# Side-chain changes in a minibinder for a head-to-tail adaptor

The surface that the binder covers on its target, a head-to-tail adaptor, is built around one face of a helix, bordered by loops and a short stretch of strand. The binder is a helical miniprotein of 93 residues.

Target sequence: MAELTPADVEQYTRKRLDKTDAETARLLAVGLSAVRQFCGWHVSPVKESHEVELDGPGGRLLALPTLKLIALTEVTEDGKALDVSTLYVSKRGLVRKKNGGFWSPHYGAITVTMNHGVEDADAFNAAVLSFIDRLSKAPTGGDPIAVGPFRWAEQKTVSRSAFSATELSILEQYRLESPA

Starting binder sequence: SLKKYKKLFEKELEKLIKLAGEEYAENLLKYLAKEFEKADKEGDYEKAYQVIEFAIVFVENFLGVKDGAKYRKFIRALKKIKEEVKRELEKSQ

Here is the predicted structure of the unmutated complex.
């Protein structure tokens, strides 16, 4: 499945926004970044060979930052590569050692490489496009993530108040339960 | 001065424009180069920092989402420039 492009924004806005215009690409990047920060992960499209460093949970359960795991291809714990066949791995990104062992408690101890993402994310894409359309009409200073062309880059989290109720009802379905 | 960082930033953006091969990416990246040039002329290290950060977000969240490995070294290079500009911004405080 193709990821969102400026052409999708142009079509959604019935050509009010031009797909070749720098502003359209800017709004798409801002919108995707904001939605993904809210959800805690990229959601869609499928991201292949995504390497992620994680703090060790210290217990038996390692939760990957995903809701749709396609493949877990590499795992390193405290600098030592693990054989993935020795792990129980769910499609929801939950990972346990088959021997019942504990994961390292050390910060940054776990590195994984995974293929993950939602293949059929039409609802997610619609929510992103709805948000971008609203951003494109918002005056400067009304939305914390839309204030100034570059200020949004300073924010680490996106408030629920940034989204409409319809957008929230969709995005909550894709949102990670734990902090990302 | 922001002149050396402007040169480094522009070098990375030119490579990204060629790698992406899309008109919208070229237009946005050229716009970012212009905004960095304005920051240089004004001595505005905070604006320079923000422009670099936006370029990183654009690559991470749009150009490089599916093909992350393809863009990884450019993201690293941009992050390096960003951190150097951040250090200069902090010295001005």
């Amino acid at each position: 499945m193709a990821e969102l492009t400026p052409a999708d924004v142009e079509q959604y806005t019935r050509k009010r926004l031009d797909k070749t215009d720098a502003e359209t690409a800017r709004l798409l990047a801002v919108g995707l970044s904001a939605v993904r920060q809210f959800c805690g992960w990229h959601v869609s499209p499928v991201k292949e060979s995504h390497e992620v460093e994680l703090d060790g949970p210290g217990g038996r359960l390692l939760a990957l930052p995903t809701l749709k795991l396609i493949a877990l291809t590499e795992v390193t714990e405290d600098g030592k590569a693990l054989d993935v066949s020795t792990l129980y791995v769910s499609k929801r990104g939950l990972v346990r050692k088959k021997n019942g062992g504990f994961w390292s408690p050390h910060y940054g101890a776990i590195t994984v490489t995974m293929n993950h993402g939602v293949e059929d994310a039409d609802a997610f894409n619609a929510a992103v496009l709805s948000f971008i359309d609203r951003l494109s009409k918002a005056p400067t200073g009304g939305d914390p993530i839309a204030v100034g062309p570059f200020r949004w880059a300073e924010q680490k989290t996106v408030s629920r108040s940034a989204f409409s109720a319809t957008e929230l009802s969709i995005l909550e379905q894709y949102r990670l339960e734990s902090p990302a | 001065s922001l002149k050396k960082y402007k040169k480094l930033f522009e070098k990375e953006l030119e490579k990204l424009i060629k790698l992406a091969g899309e008109e919208y990416a070229e237009n946005l990246l050229k716009y970012l180069a212009k905004e960095f040039e304005k920051a240089d002329k004004e001595g505005d290290y905070e604006k320079a920092y923000q422009v670099i950060e936006f370029a990183i977000v654009f690559v991470e969240n749009f150009l490089g989402v599916k093909d992350g490995a393809k863009y990884r070294k450019f993201i690293r290079a941009l992050k390096k420039i960003k951190e150097e500009v951040k250090r200069e911004l902090e010295k001005s405080q």

None of these binders has been made or assayed, so all structures and binding effects are predictions. Each trial mutates the working design, meaning the best design so far, and is compared with it. The first working design is the starting sequence, which has no reliably modelled position on the target.

1. Should the binder carry Q to R at position 50, its affinity for the target is predicted to rise. The complex now takes on a definite arrangement, in which R50, on the binder's third helix, lies against target F150 and E154 and forms a salt bridge with the latter. Glutamine is neutral and cannot make such a pair, so the added charge plausibly helps to locate the binder. The mutation is kept.

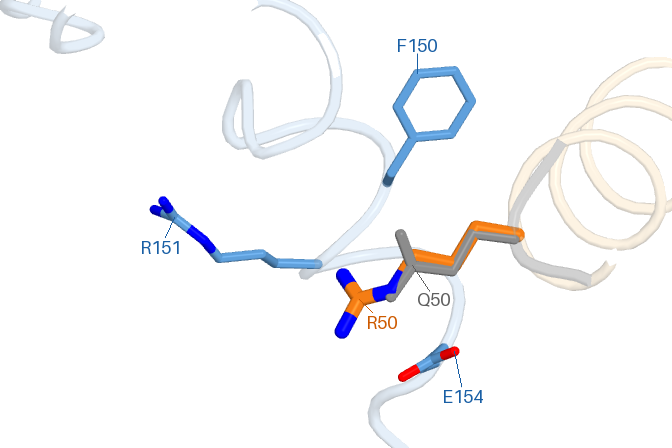
Q to R at position 50, with the old side chain in gray, the new one in orange and target F150, R151 and E154 in blue. Each close-up shows one of several predicted models, with close polar atoms joined by dashes; only those that persist from model to model count as bonds in the text.

2. Once F to Y at position 58, N to W at position 61 and V to N at position 65 are combined, binding is expected to decrease sharply. In the working design, binder F58 rests on target A29, binder N61 touches target S33 and hydrogen bonds to R36, and the binder's loop residue V65 meets target P45. The variant has no dependable placement. Making two nonpolar contacts more polar and putting a bulky ring at a hydrogen-bonding site could each contribute, and the set is dropped.

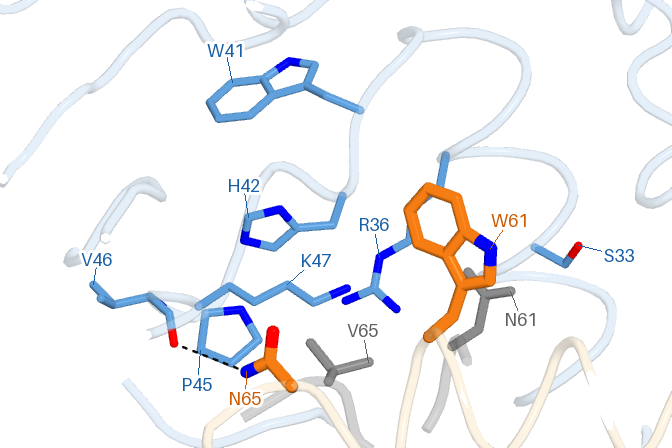
N to W at position 61 and V to N at position 65, with target S33, R36, W41 and P45 among the residues drawn.

3. For Y to Q at position 24, K to I at position 47 and F to W at position 54, the computed result is a large loss of binding. Beforehand, binder Y24 in the second helix covers target P6 and A25, binder F54 in the third lies against target R26, V30 and F150, and binder K47 has no lasting partner. Afterwards, no clear complex emerges. Glutamine may offer too little nonpolar surface, or tryptophan too much bulk, but the effects cannot be separated. The working design stands.

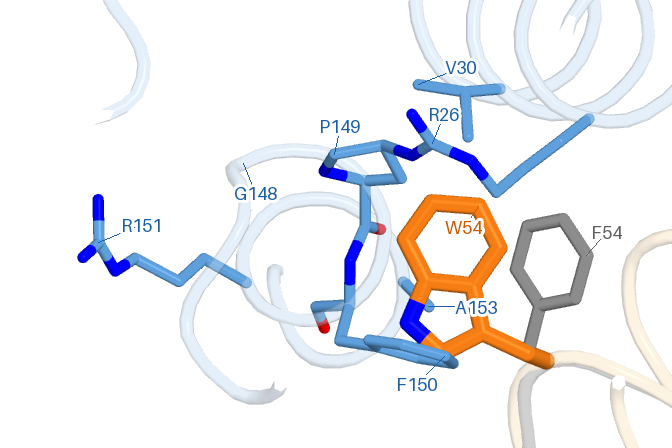
F to W at position 54, overlaid on the earlier design's pose, near target R26, V30 and F150.

4. N to Y at position 27, V to Y at position 57 and G to Y at position 68 are predicted to render the binder less potent. Binder N27 ordinarily hydrogen bonds to the backbone of target T20 and touches A22. Binder V57 only grazes target A29 and S33, and binder G68 makes no consistent contact. With three large rings in place of small residues the binding position becomes uncertain, perhaps through crowding, and none is retained.

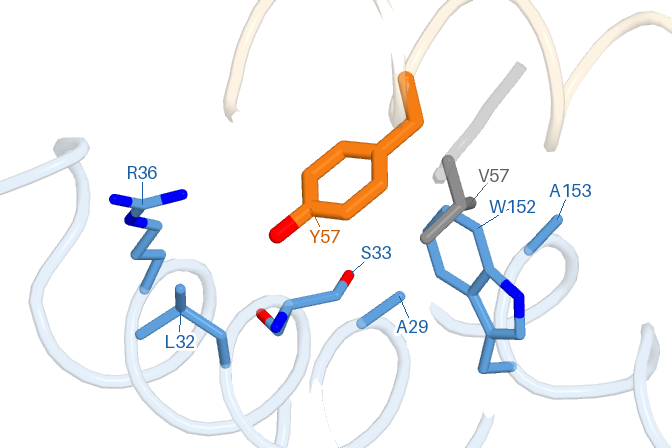
V to Y at position 57, near target A29, L32, S33 and R36.

5. Should the binder carry R to Q at position 50, V to G at position 65 and Y to R at position 71, its modelled affinity falls. The mutations remove the charge that pairs with target E154 and the side chain that meets target P45, while binder Y71, in the fourth helix, has no regular contact to lose. Like the starting sequence, which also has Q50, this variant cannot be placed reliably, although the other mutations may share responsibility. It is set aside.

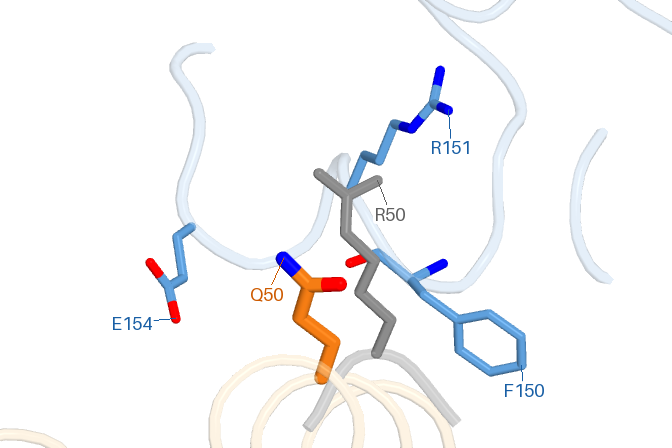
R to Q at position 50, beside target F150, R151 and E154.

6. Once N to Y at position 27 is considered alone, binding is expected to decrease greatly. The defined complex disappears, probably because tyrosine cannot reproduce the short reach from asparagine's amide to the backbone of target T20 while fitting beside A22. The contacts do not explain why the loss is milder in trial 4, which includes the same mutation. The binder keeps N27.

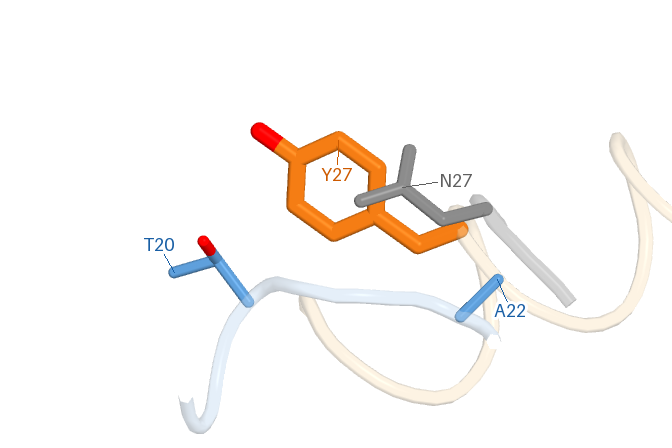
N to Y at position 27, beside target T20 and A22.

7. When binding is examined for Y to L at position 24, the prediction is a large loss relative to the working design. Tyrosine spans target P6 and A25, whereas the leucine variant finds no settled position. Aromatic rings often stack well on proline, and the result suggests that shape matters here as well as hydrophobicity. Binder Y24 stays.

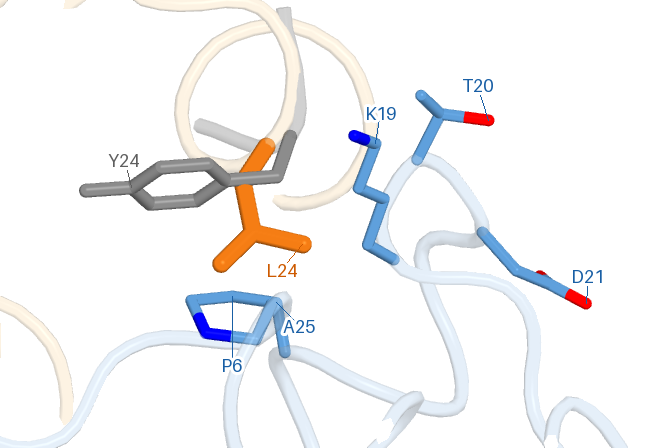
Y to L at position 24, overlaid on the earlier design's pose, near target P6, T20 and A25.

8. L to R at position 28, E to D at position 35 and F to Y at position 62 are expected to leave the binder far less potent. In the working design, binder L28 nestles against target A22, A25 and R26, binder E35 reaches target I145, and binder F62 contacts target T5, P6 and L28. The variant yields no trustworthy arrangement. A positive charge beside target R26, a shorter side chain at 35 and an extra hydroxyl at 62 are all possible causes. The three are discarded.

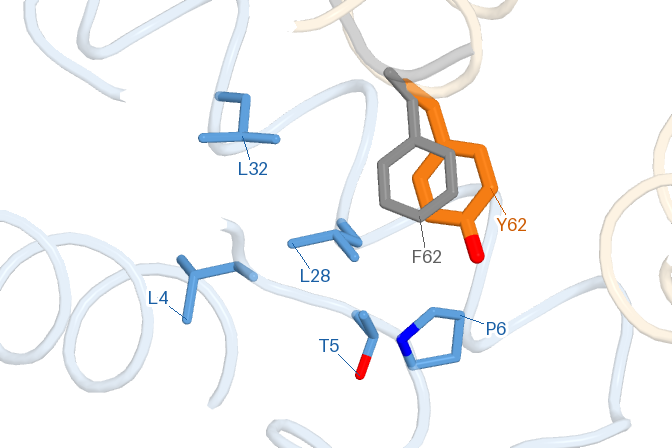
F to Y at position 62, overlaid on the earlier design's pose, near target T5, P6, L28 and L32.

9. Should the binder carry K to R at position 47, F to L at position 54 and G to P at position 68, its predicted affinity rises greatly. Two previously unengaged binder positions join the interface: R47 forms a salt bridge with target D143 and leans on I145, and P68 meets target K47. Binder L54 keeps the contacts with target R26 and F150 but gives up V30. Elsewhere, binder R50 gains contact with target I145 and a hydrogen bond to the backbone of A146, and binder V57 settles onto target A29. The smaller leucine may let the third helix seat better, and proline may stiffen the start of the fourth, but no mutation can be credited alone. All three enter the working design.

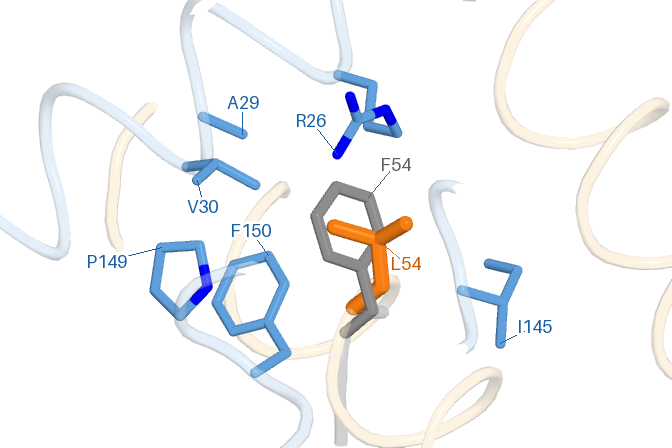
F to L at position 54, near target R26, V30, I145 and F150.

10. Once F to V at position 62 is introduced, binding is expected to increase. Phenylalanine extends from the third helix to target T5, P6 and L28, whereas valine sits on target L28 and A29. Neighbouring binder N61 gains contact with target L32, though binder R50 loses its hydrogen bond to target A146. A compact nonpolar side chain seems to fit this helical face better than a ring does. V62 is carried forward.

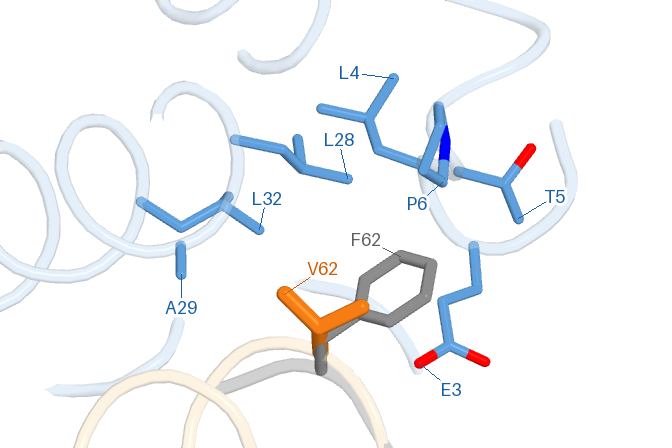
F to V at position 62, near target T5, P6, L28, A29 and L32.

11. For R to K at position 72, computed binding is about on a par with the working design. Arginine, in the fourth helix, only brushes target S49 and E51. Lysine forms a salt bridge with E51, while binder R50 loses contact with target I145. The changes may offset each other, or an ion pair at the rim may be worth little in competition with water. The binder keeps R72.

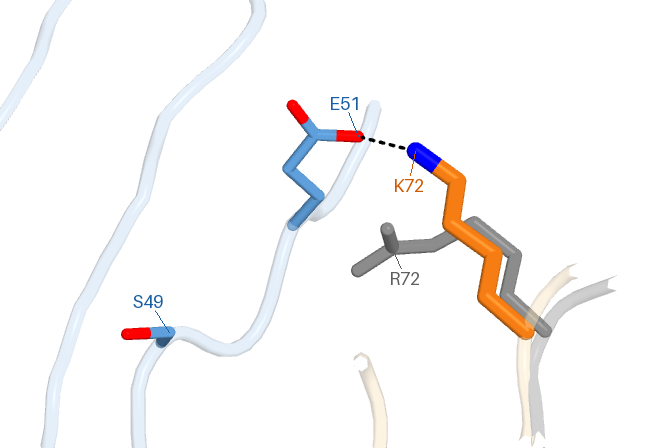
R to K at position 72, beside target S49 and E51.

12. Y to I at position 24, Y to M at position 31 and P to M at position 68 are predicted to make the binder less potent. Binder I24 touches target P6, T20 and A25, as tyrosine does. Binder M31 retains target A22 and adds I145, but loses tyrosine's hydrogen bond to the backbone of target P144. Binder M68 scarcely reaches target K47, and the backbone hydrogen bond between binder K66 and target E48 disappears. The lost bonds may outweigh the new packing, which includes binder E35 on target P144. The set is not adopted.

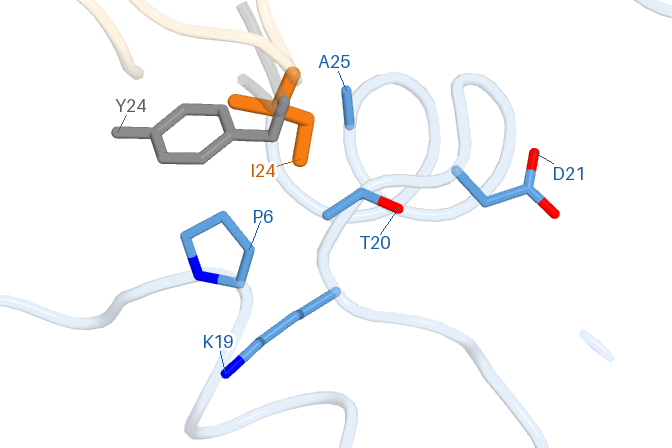
Y to I at position 24, near target P6, T20 and A25.

13. Should the binder carry E to D at position 23, F to D at position 58 and V to I at position 65, its modelled affinity falls steeply. Binder positions 23 and 24 both lose touch with target T20, and D58 only skims target A29, where phenylalanine had rested. There are gains too: binder I65 adds target H42 and K47 to R36 and P45, binder E35 meets target I145, and binder K66 forms a salt bridge with target E3. Putting a carboxylate against a nonpolar patch may cost more than these return. The working design is unchanged.

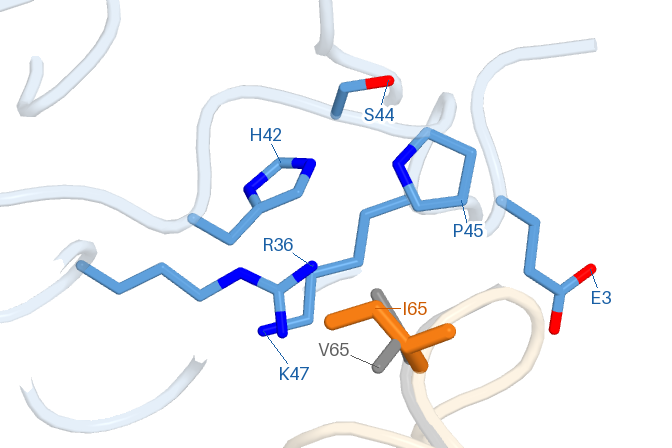
V to I at position 65, near target R36, H42, P45 and K47.

14. Once N to E at position 27, L to F at position 54 and V to F at position 57 are combined, binding is expected to decrease sharply. The original residues contact target T20 and A22, R26, and A29, respectively, and the variant has no well-defined position. F54 is compatible with a defined complex in trial 1, so suspicion also falls on the longer, charged side chain at 27 and the ring at 57. None is kept.

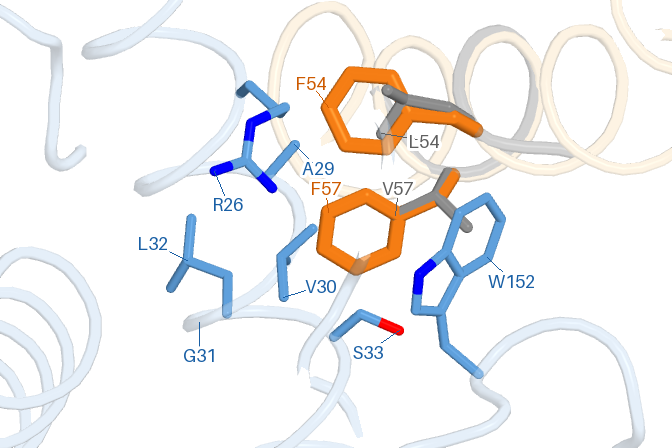
V to F at position 57 and L to F at position 54, overlaid on the earlier design's pose, near target R26, A29, V30 and S33.

15. When R to N at position 72 is examined, predicted binding is roughly level with the working design. Asparagine gives up the faint contacts with target S49 and E51 at no evident cost. Together with trial 11, this suggests that the position contributes little, and R72 remains.

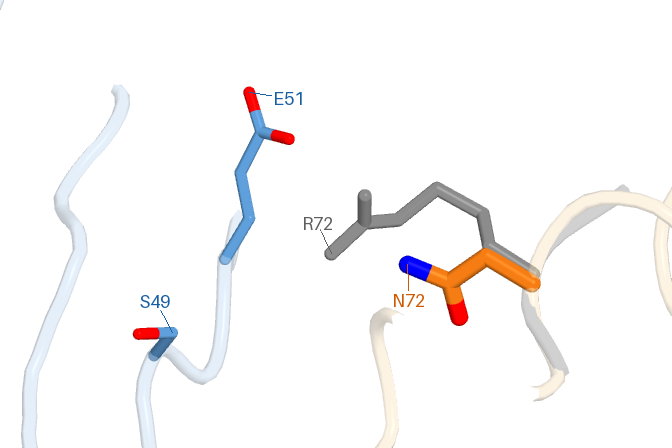
R to N at position 72, beside target S49 and E51.

The best design overall is that of trial 10, which differs from the start in carrying R47, R50, L54, V62 and P68. It is predicted to bind far better than the starting sequence, and its interface is modelled with confidence.

Final binder sequence: SLKKYKKLFEKELEKLIKLAGEEYAENLLKYLAKEFEKADKEGDYERAYRVIELAIVFVENVLGVKDPAKYRKFIRALKKIKEEVKRELEKSQ

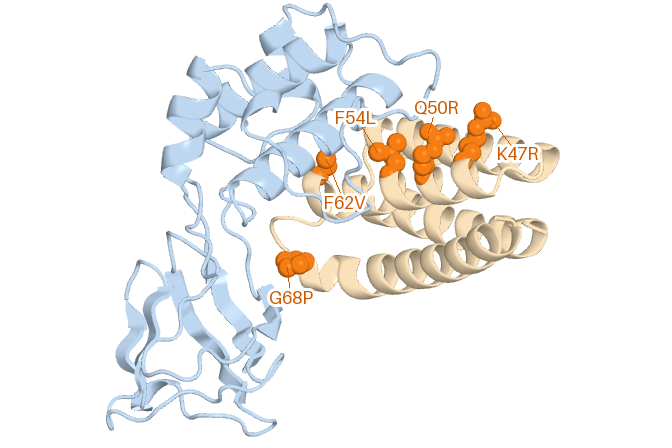
The final complex, with the target in pale blue, the binder in pale orange and the side chains that differ from the start as orange spheres.

The predictions favor a binder that covers the target helix from A22 to S33 with closely fitted, largely nonpolar side chains: aromatic rings at binder positions 24 and 58, leucines at 28 and 54, and valines at 57 and 62. Hydrogen bonds border this patch, from binder N27 to the backbone of target T20, binder Y31 to the backbone of target P144, and binder N61 to target R36. Binder V65, K66 and P68 follow the target loop from P45 to E48. Arginine is favored at binder position 50, where it pairs with an acidic target residue, E154 at first and D143 in the final model. Binder R47 arrives in a favorable set but holds no steady contact in that model, and position 72 tolerates both substitutions tried.

The predictions most directly disfavor leucine at binder position 24 and tyrosine at 27, and they prefer valine to phenylalanine at 62. With less certainty, because the mutations come in groups, they also argue against large rings at 54, 57 and 61, charges at the packing positions 28 and 58, and the loss of the bordering hydrogen bonds.